# Fitting a minibinder to a URO-D domain protein

A surface that mixes charged, aromatic and aliphatic groups poses a chemical problem: a binder must cover the nonpolar atoms while giving any polar group it buries a substitute for water. Here that surface belonged to a uroporphyrinogen decarboxylase (URO-D) domain-containing protein from Exiguobacterium, and the partner was an 89-residue minibinder.

Target sequence: MSETLERYPPDQFMIPCHLIGKNFSPRVASEKTGIRFYTQTEVGEMERIGKQIATHGHASFEPPMEFQQMENPYIGLFWMVDTLTEHIDTLRSCGADHIYIDLGVIYYGDLKLGFDPDFLMKLANLKIEFWISGYEEKGENS

Starting binder: MIVVIRDRERLERLLDLVNEVEGRPREFSFEDVIEILSEVFKGEDFDPSGDVVIRLKDDDGESFSVYIPKDGEVTLDELRFRLKYLLRR

The two are predicted to dock like this:
């Protein structure tokens, strides 16, 4: 077995979920669900970039960092779908009318993603968008 | 134009600003990226004539370059993911 294969880490998943709505209050959503958002904007707040008054509430959250471990990158994704399954009705009742997962993958060599049918069914039942972006790591510093 | 960012405080500030704008319903532009860079460098004016390459470095020598086209669709997904990777400690 080639020793060079041990020098590259496994693929890494970044698994943000974004919530948006004209009547969406991230503060209320966090209070009702216990979800901690790493960024949030209430309707009427001044945005730091662009200096516009926010016309929509916006929030984003992601799995706890320990679930984004490199050895099994799918654990965080399973956590996200399970968490959304538990809270999606509450999040929508707080005004989040557009919710999506934006899966980012940093990979080496070929990108290969696999999802079993049970996961796909759970994801479909949420009725949200699911985006995937791959970012190849070429192994050279530049 | 190449913008190199290696200071951990600036990397964290960049991530904070990118988190704030990513996923918003309004159109995100090249000019928004320039405003973000100005904020990261405490008001320094940037007026690039063409595309921007943001080069991120950490103390361990890891380096990533993220391409921001001046005349095209601008997304910050890769920039956010690369910043999170560099700051994972």
């Amino acid at each position: 077995m080639s020793e060079t294969l041990e020098r590259y880490p496994p693929d890494q998943f970044m698994i943000p979920c974004h919530l948006i709505g004209k009547n969406f209050s991230p503060r209320v959503a966090s209070e009702k669900t216990g979800i901690r958002f790493y960024t949030q904007t209430e309707v009427g707040e001044m945005e730091r970039i662009g200096k516009q008054i926010a016309t929509h509430g916006h929030a984003s959250f992601e799995p706890p960092m320990e679930f984004q471990q490199m050895e099994n990158p799918y654990i965080g994704l399973f956590w996200m779908v399970d968490t959304l399954t538990e809270h999606i009705d509450t999040l929508r009742s707080c005004g989040a009318d557009h919710i999506y997962i934006d899966l980012g993958v940093i990979y080496y060599g070929d990108l290969k993603l696999g999802f079993d049918p049970d996961f796909l069914m759970k994801l479909a039942n949420l009725k949200i968008e699911f985006w995937i972006s791959g970012y190849e790591e070429k192994g050279e510093n530049s | 134009m190449i913008v190199v960012i290696r200071d951990r405080e600036r990397l964290e500030r960049l991530l904070d600003l990118v988190n704030e704008v990513e996923g918003r319903p309004r159109e995100f532009s090249f000019e928004d990226v320039i405003e973000i860079l100005s904020e990261v460098f405490k008001g320094e004016d940037f007026d690039p004539s063409g595309d921007v390459v943001i080069r991120l470095k950490d103390d361990d020598g890891e380096s990533f370059s993220v391409y921001i086209p001046k005349d095209g669709e601008v997304t910050l997904d890769e920039l956010r993911f690369r910043l999170k990777y560099l700051l994972r400690r």

All structures and effects on binding were computed, so they are plausible estimates rather than measurements. Each step mutated the running best, initially the starting binder, and was compared with it.

## Step 1: E35M

The E35M mutant was predicted to bind about as avidly as the running best. In binder helix 2, Glu35 had touched target Ile49 and hydrogen-bonded to the Gly50 backbone. Methionine lay against both without that bond, perhaps trading polar contact evenly for nonpolar contact. It was not kept.

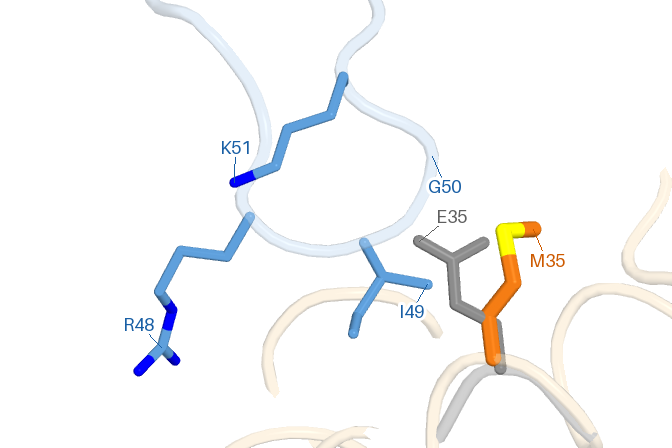
E35M near target Ile49 and Gly50, with the old side chain gray, the new one orange and target residues blue. Each close-up shows one of several predicted models, with close polar atoms joined by dashes; the text follows the consensus of the predictions, so the two can differ.

## Step 2: R24Q

The R24Q form gripped about as tightly in the model and was set aside. Binder loop residue Arg24 had formed a salt bridge with target Glu47 and leaned on His58. Glutamine hydrogen-bonded to Glu47 and the Ile49 backbone, suggesting that a neutral donor could replace the charge.

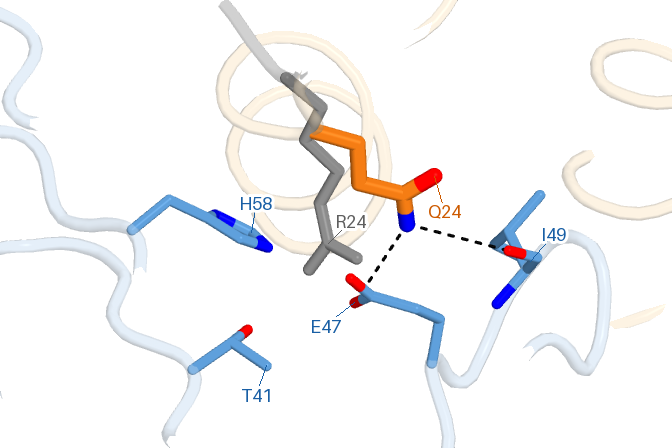
R24Q beside target Glu47, Ile49 and His58.

## Step 3: R80V

For R80V, predicted binding was essentially unaffected, and arginine stayed. In binder helix 3, Arg80 had bonded to target Tyr38 and Glu62, whereas valine made no lasting contact. New hydrogen bonds from binder Lys84 and Arg88 to target Tyr38 and Gln68, respectively, may have compensated.

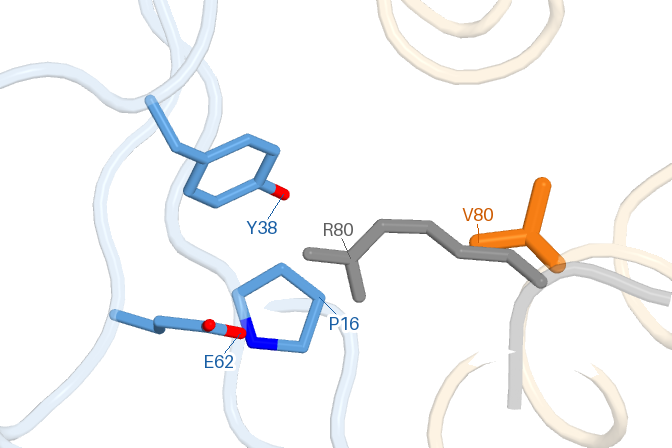
R80V with target Pro16, Tyr38 and Glu62.

## Step 4: L17V

With L17V, the binder was expected to bind less tightly, so leucine remained. Leu17, in binder helix 1, had rested against target Ile49; valine touched both Ile49 and Arg48. Binder Arg26 lost its hydrogen bond to the Ile49 backbone, so the shorter, beta-branched residue may have shifted the fit around this target loop.

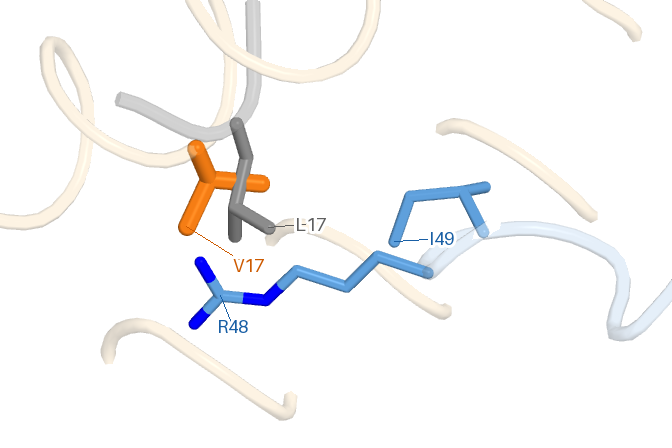
L17V beside target Arg48 and Ile49.

## Step 5: R26L

The R26L mutant was predicted to bind less avidly and was dropped. From the binder's loop, Arg26 had paired with target Glu47, hydrogen-bonded to the Ile49 backbone and touched Gln52. Leucine held none of these, presumably for lack of reach, charge and side-chain donors.

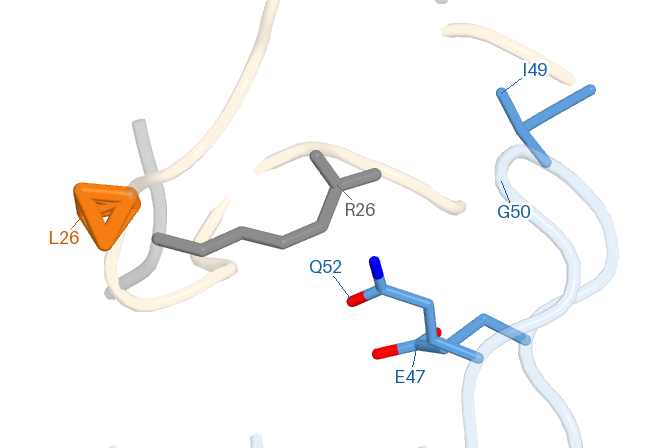
R26L with target Glu47, Ile49 and Gln52.

## Step 6: R80F+F81L

The R80F+F81L form had much the same computed grip and was not adopted. Binder Phe80 met target Pro16 instead of Tyr38 and Glu62. Binder Leu81 retained phenylalanine's contacts with target Met14, Gly104 and Tyr135 but lost Ile106. New hydrogen bonds from binder helix 1 may have offset the losses.

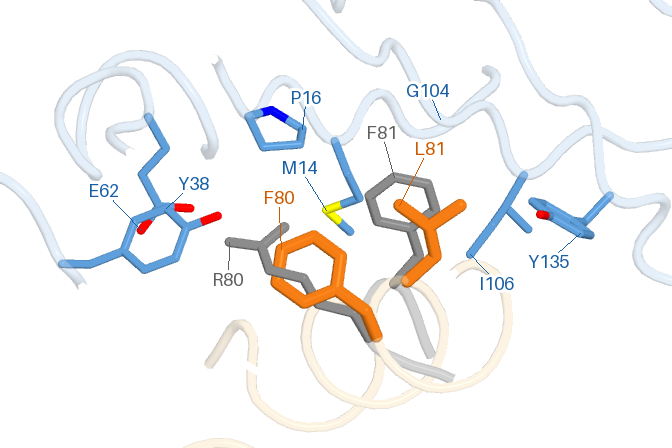
R80F+F81L among target Met14, Pro16, Tyr38 and Tyr135.

## Step 7: R24P

In the case of R24P, predicted binding suffered, and the mutation was discarded. Proline exchanged arginine's target partners, Glu47 and His58, for His18 and Tyr100, while binder Asp16 lost its salt bridge and Leu17 left target Ile49. Unlike glutamine, proline restricts the backbone and donates no hydrogen bond, which may explain the rearrangement.

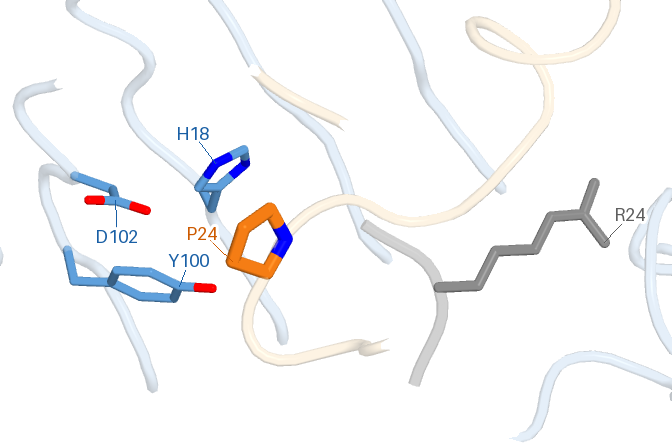
R24P near target His18 and Tyr100, with the old binder superimposed on the new pose.

## Step 8: F64Y+Y85R

With F64Y+Y85R, the binder was expected to bind more tightly, and it became the running best. Position 64, in binder strand 3, only grazed target Glu137 before and after. In helix 3, Tyr85 had scarcely reached target Gln12, whereas arginine hydrogen-bonded to it and lay against Ile106. Binder Phe81 also gained target Phe13. The contacts pointed toward position 85, but neither mutation was tested alone.

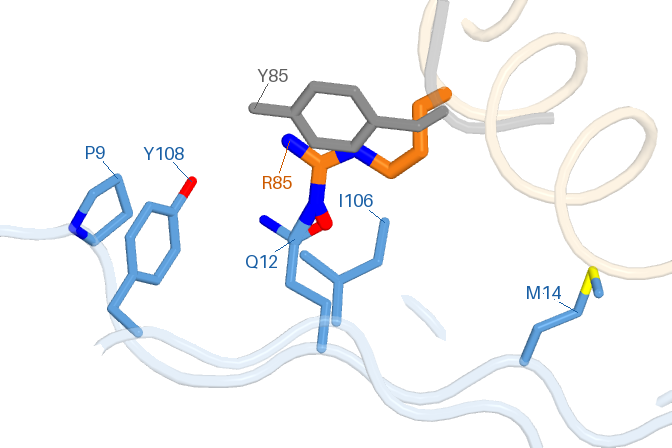
Y85R near target Gln12, Met14 and Ile106.

## Step 9: D32A+F81D

The D32A+F81D mutant was predicted to bind far less avidly and was rejected. Binder Asp32 had touched target Ile49, and Phe81 had nestled among target strand residues including Phe13, Met14, Ile106 and Tyr135. The mutant could not be placed reliably, leaving its contacts unknown. A carboxylate on that largely nonpolar patch was a plausible cause, though D32A may have contributed.

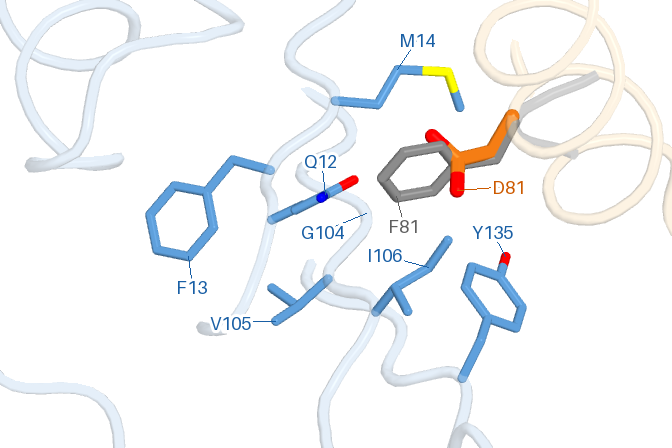
F81D overlaid on the earlier design's pose, with target Phe13, Met14, Ile106 and Tyr135.

## Step 10: I36F+F81Y

The I36F+F81Y form gripped far less tightly in the model and was abandoned. In binder helix 2, Phe36 touched target Ile49 as isoleucine had. Binder Tyr81 hydrogen-bonded to the target's Asp102 backbone but lost Gln12, Phe13, Val105 and Ile106, and helix 1 shed contacts with target Arg48 and Ile49. Either the added bulk or the hydroxyl could have disturbed the fit.

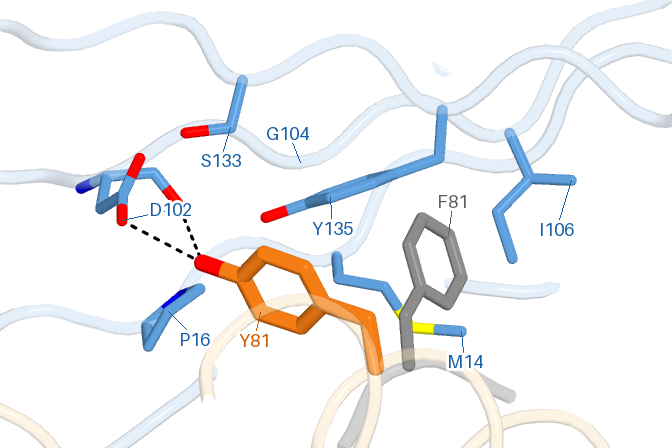
F81Y with target Met14, Asp102, Ile106 and Tyr135.

## Step 11: F81A

For F81A, predicted binding suffered, so phenylalanine stayed. Of the target patch that the binder's ring had covered, alanine reached only Tyr135. Bonds to target Arg48 and Ile49 also disappeared, suggesting that the ring helped seat the wider interface in this design.

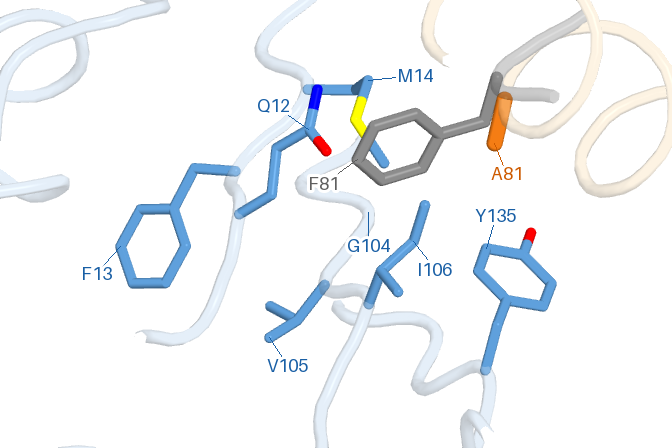
F81A facing target Phe13, Met14, Ile106 and Tyr135.

## Step 12: F81A+R85V

With F81A+R85V, the binder was expected to bind about as tightly as the running best, which stood. Binder Ala81 again reached only target Tyr135, while Val85 kept arginine's contact with target Ile106 but lost Gln12. Valine thus appeared to offset the cost of F81A. A compact nonpolar residue may have suited position 85, though the contacts did not explain the recovery.

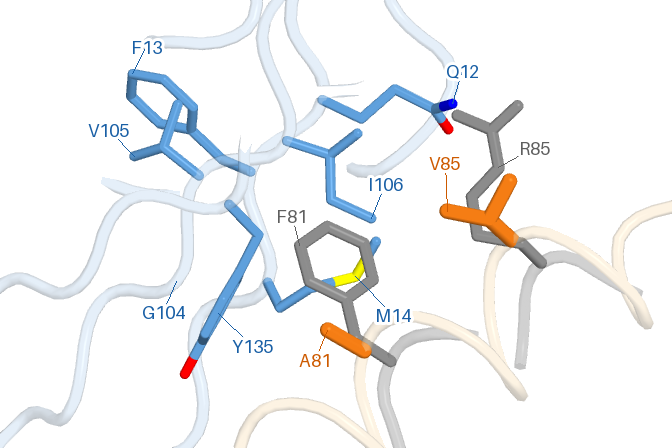
F81A+R85V with target Gln12, Ile106 and Tyr135.

## Step 13: R85I

The R85I mutant was predicted to bind more avidly and became the running best. Binder Ile85 rested against target Gln12, giving up arginine's hydrogen bond there and its contact with Ile106. No added contact accounted for the gain. As with valine, a branched hydrocarbon may have been cheaper to withdraw from water than a charged group.

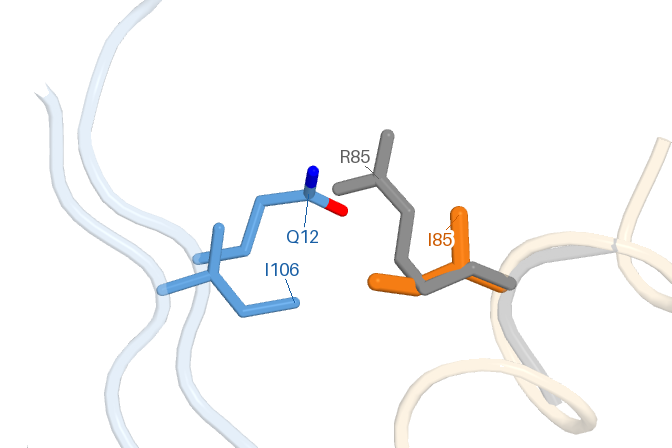
R85I beside target Gln12 and Ile106.

## Step 14: E22I

The E22I form had a tighter computed grip and was carried forward. In binder helix 1, Glu22 had pressed against target His18 while lying near the negative charge of Asp102. Isoleucine merely brushed His18, so relief of repulsion was a likelier explanation than packing. Binder Glu20 also gained a hydrogen bond to the target's Ile49 backbone.

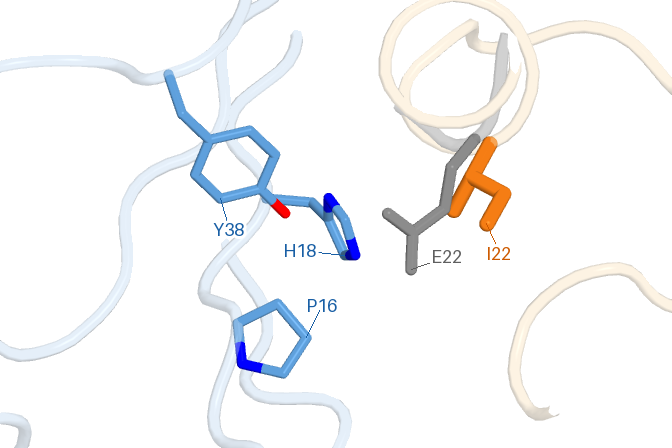
E22I near target Pro16, His18 and Tyr38.

## Step 15: E62K

As for E62K, predicted binding was essentially unaffected, and glutamate remained. The binder's own Glu62, in strand 3, had no persistent partner, and lysine only skimmed target Glu140. The position was probably too peripheral for charge reversal to matter.

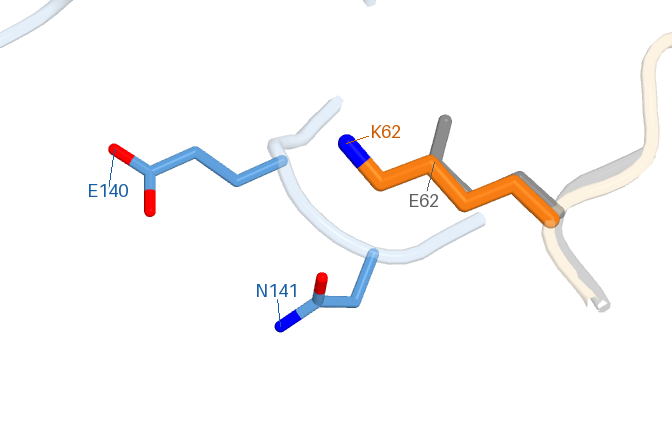
E62K near target Glu140 and Asn141.

## Step 16: D16E

With D16E, the binder was expected to bind about as tightly, and aspartate was retained. Either acid in binder helix 1 formed a salt bridge with target Arg48. Hydrogen bonds from binder positions 16 and 20 to that target loop were lost, suggesting that the charge pairing mattered more than its exact geometry.

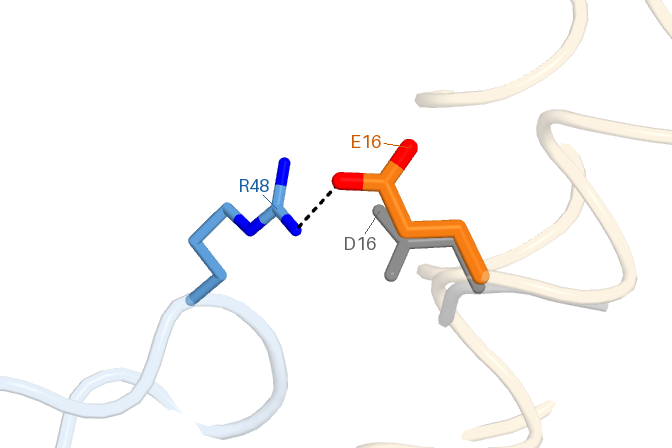
D16E beside target Arg48.

## Step 17: L17I+K84Q

The L17I+K84Q mutant was predicted to bind less avidly and was not kept. Binder Ile17 preserved leucine's contacts with target Arg48 and Ile49, while Gln84 reduced a salt bridge with target Glu62 to a neutral hydrogen bond. The lost charge could have been responsible, but so could beta-branching at position 17, echoing L17V.

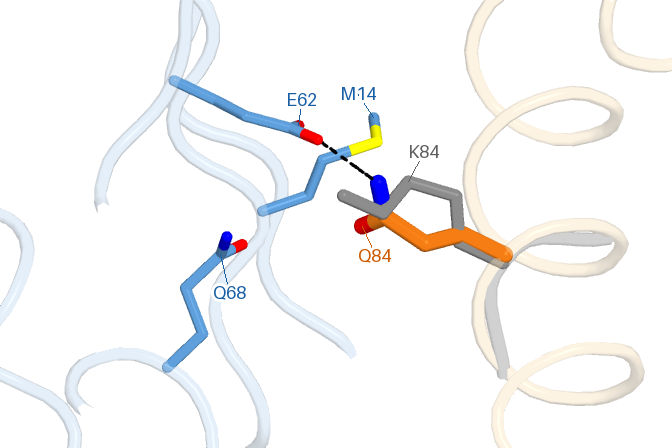
K84Q with target Met14, Glu62 and Gln68.

## Step 18: V74D

The V74D form gripped about as tightly in the model and was not adopted. Neither valine nor aspartate at this binder loop position engaged the target consistently, so the new charge probably stayed in water.

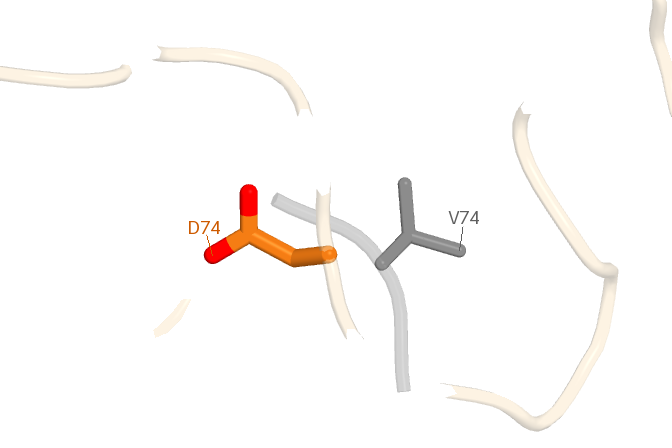
V74D, with no target residue near enough to draw.

## What the target favored

The best design overall carried E22I+F64Y+Y85I. It was predicted to bind far better than the starting binder, through a confidently modelled interface.

Final binder: MIVVIRDRERLERLLDLVNEVIGRPREFSFEDVIEILSEVFKGEDFDPSGDVVIRLKDDDGESYSVYIPKDGEVTLDELRFRLKILLRR

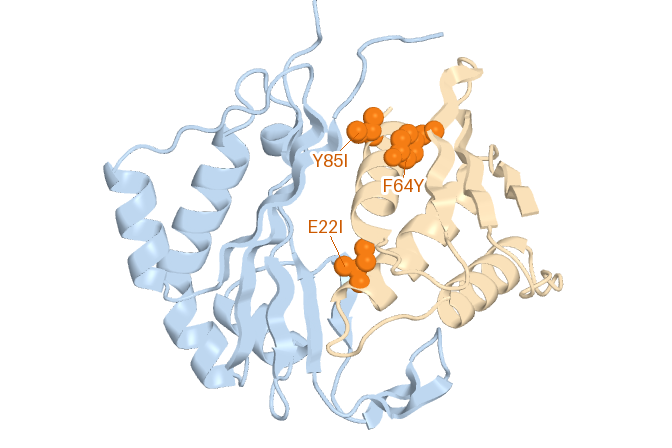
The final complex, with the target pale blue, the binder pale orange and the side chains of E22I+F64Y+Y85I as orange spheres.

The predictions favored nonpolar side chains on binder helix 3: phenylalanine at 81 against the target's Met14, Ile106 and Tyr135 patch, and a branched aliphatic residue at 85. Nearby, binder Arg80 and Lys84 paired with target Glu62, although Arg80 was replaceable.

Around the target's Glu47, Arg48 and Ile49, they favored a binder with an acid at 16, leucine at 17, a flexible hydrogen-bond donor at 24 and arginine at 26. At binder position 22, they preferred isoleucine to an acid near target Asp102.

They disfavored valine at 17, proline at 24, leucine at 26 and uncompensated alanine at 81. Aspartate and tyrosine at 81 also looked best avoided, though each was tried only alongside another mutation.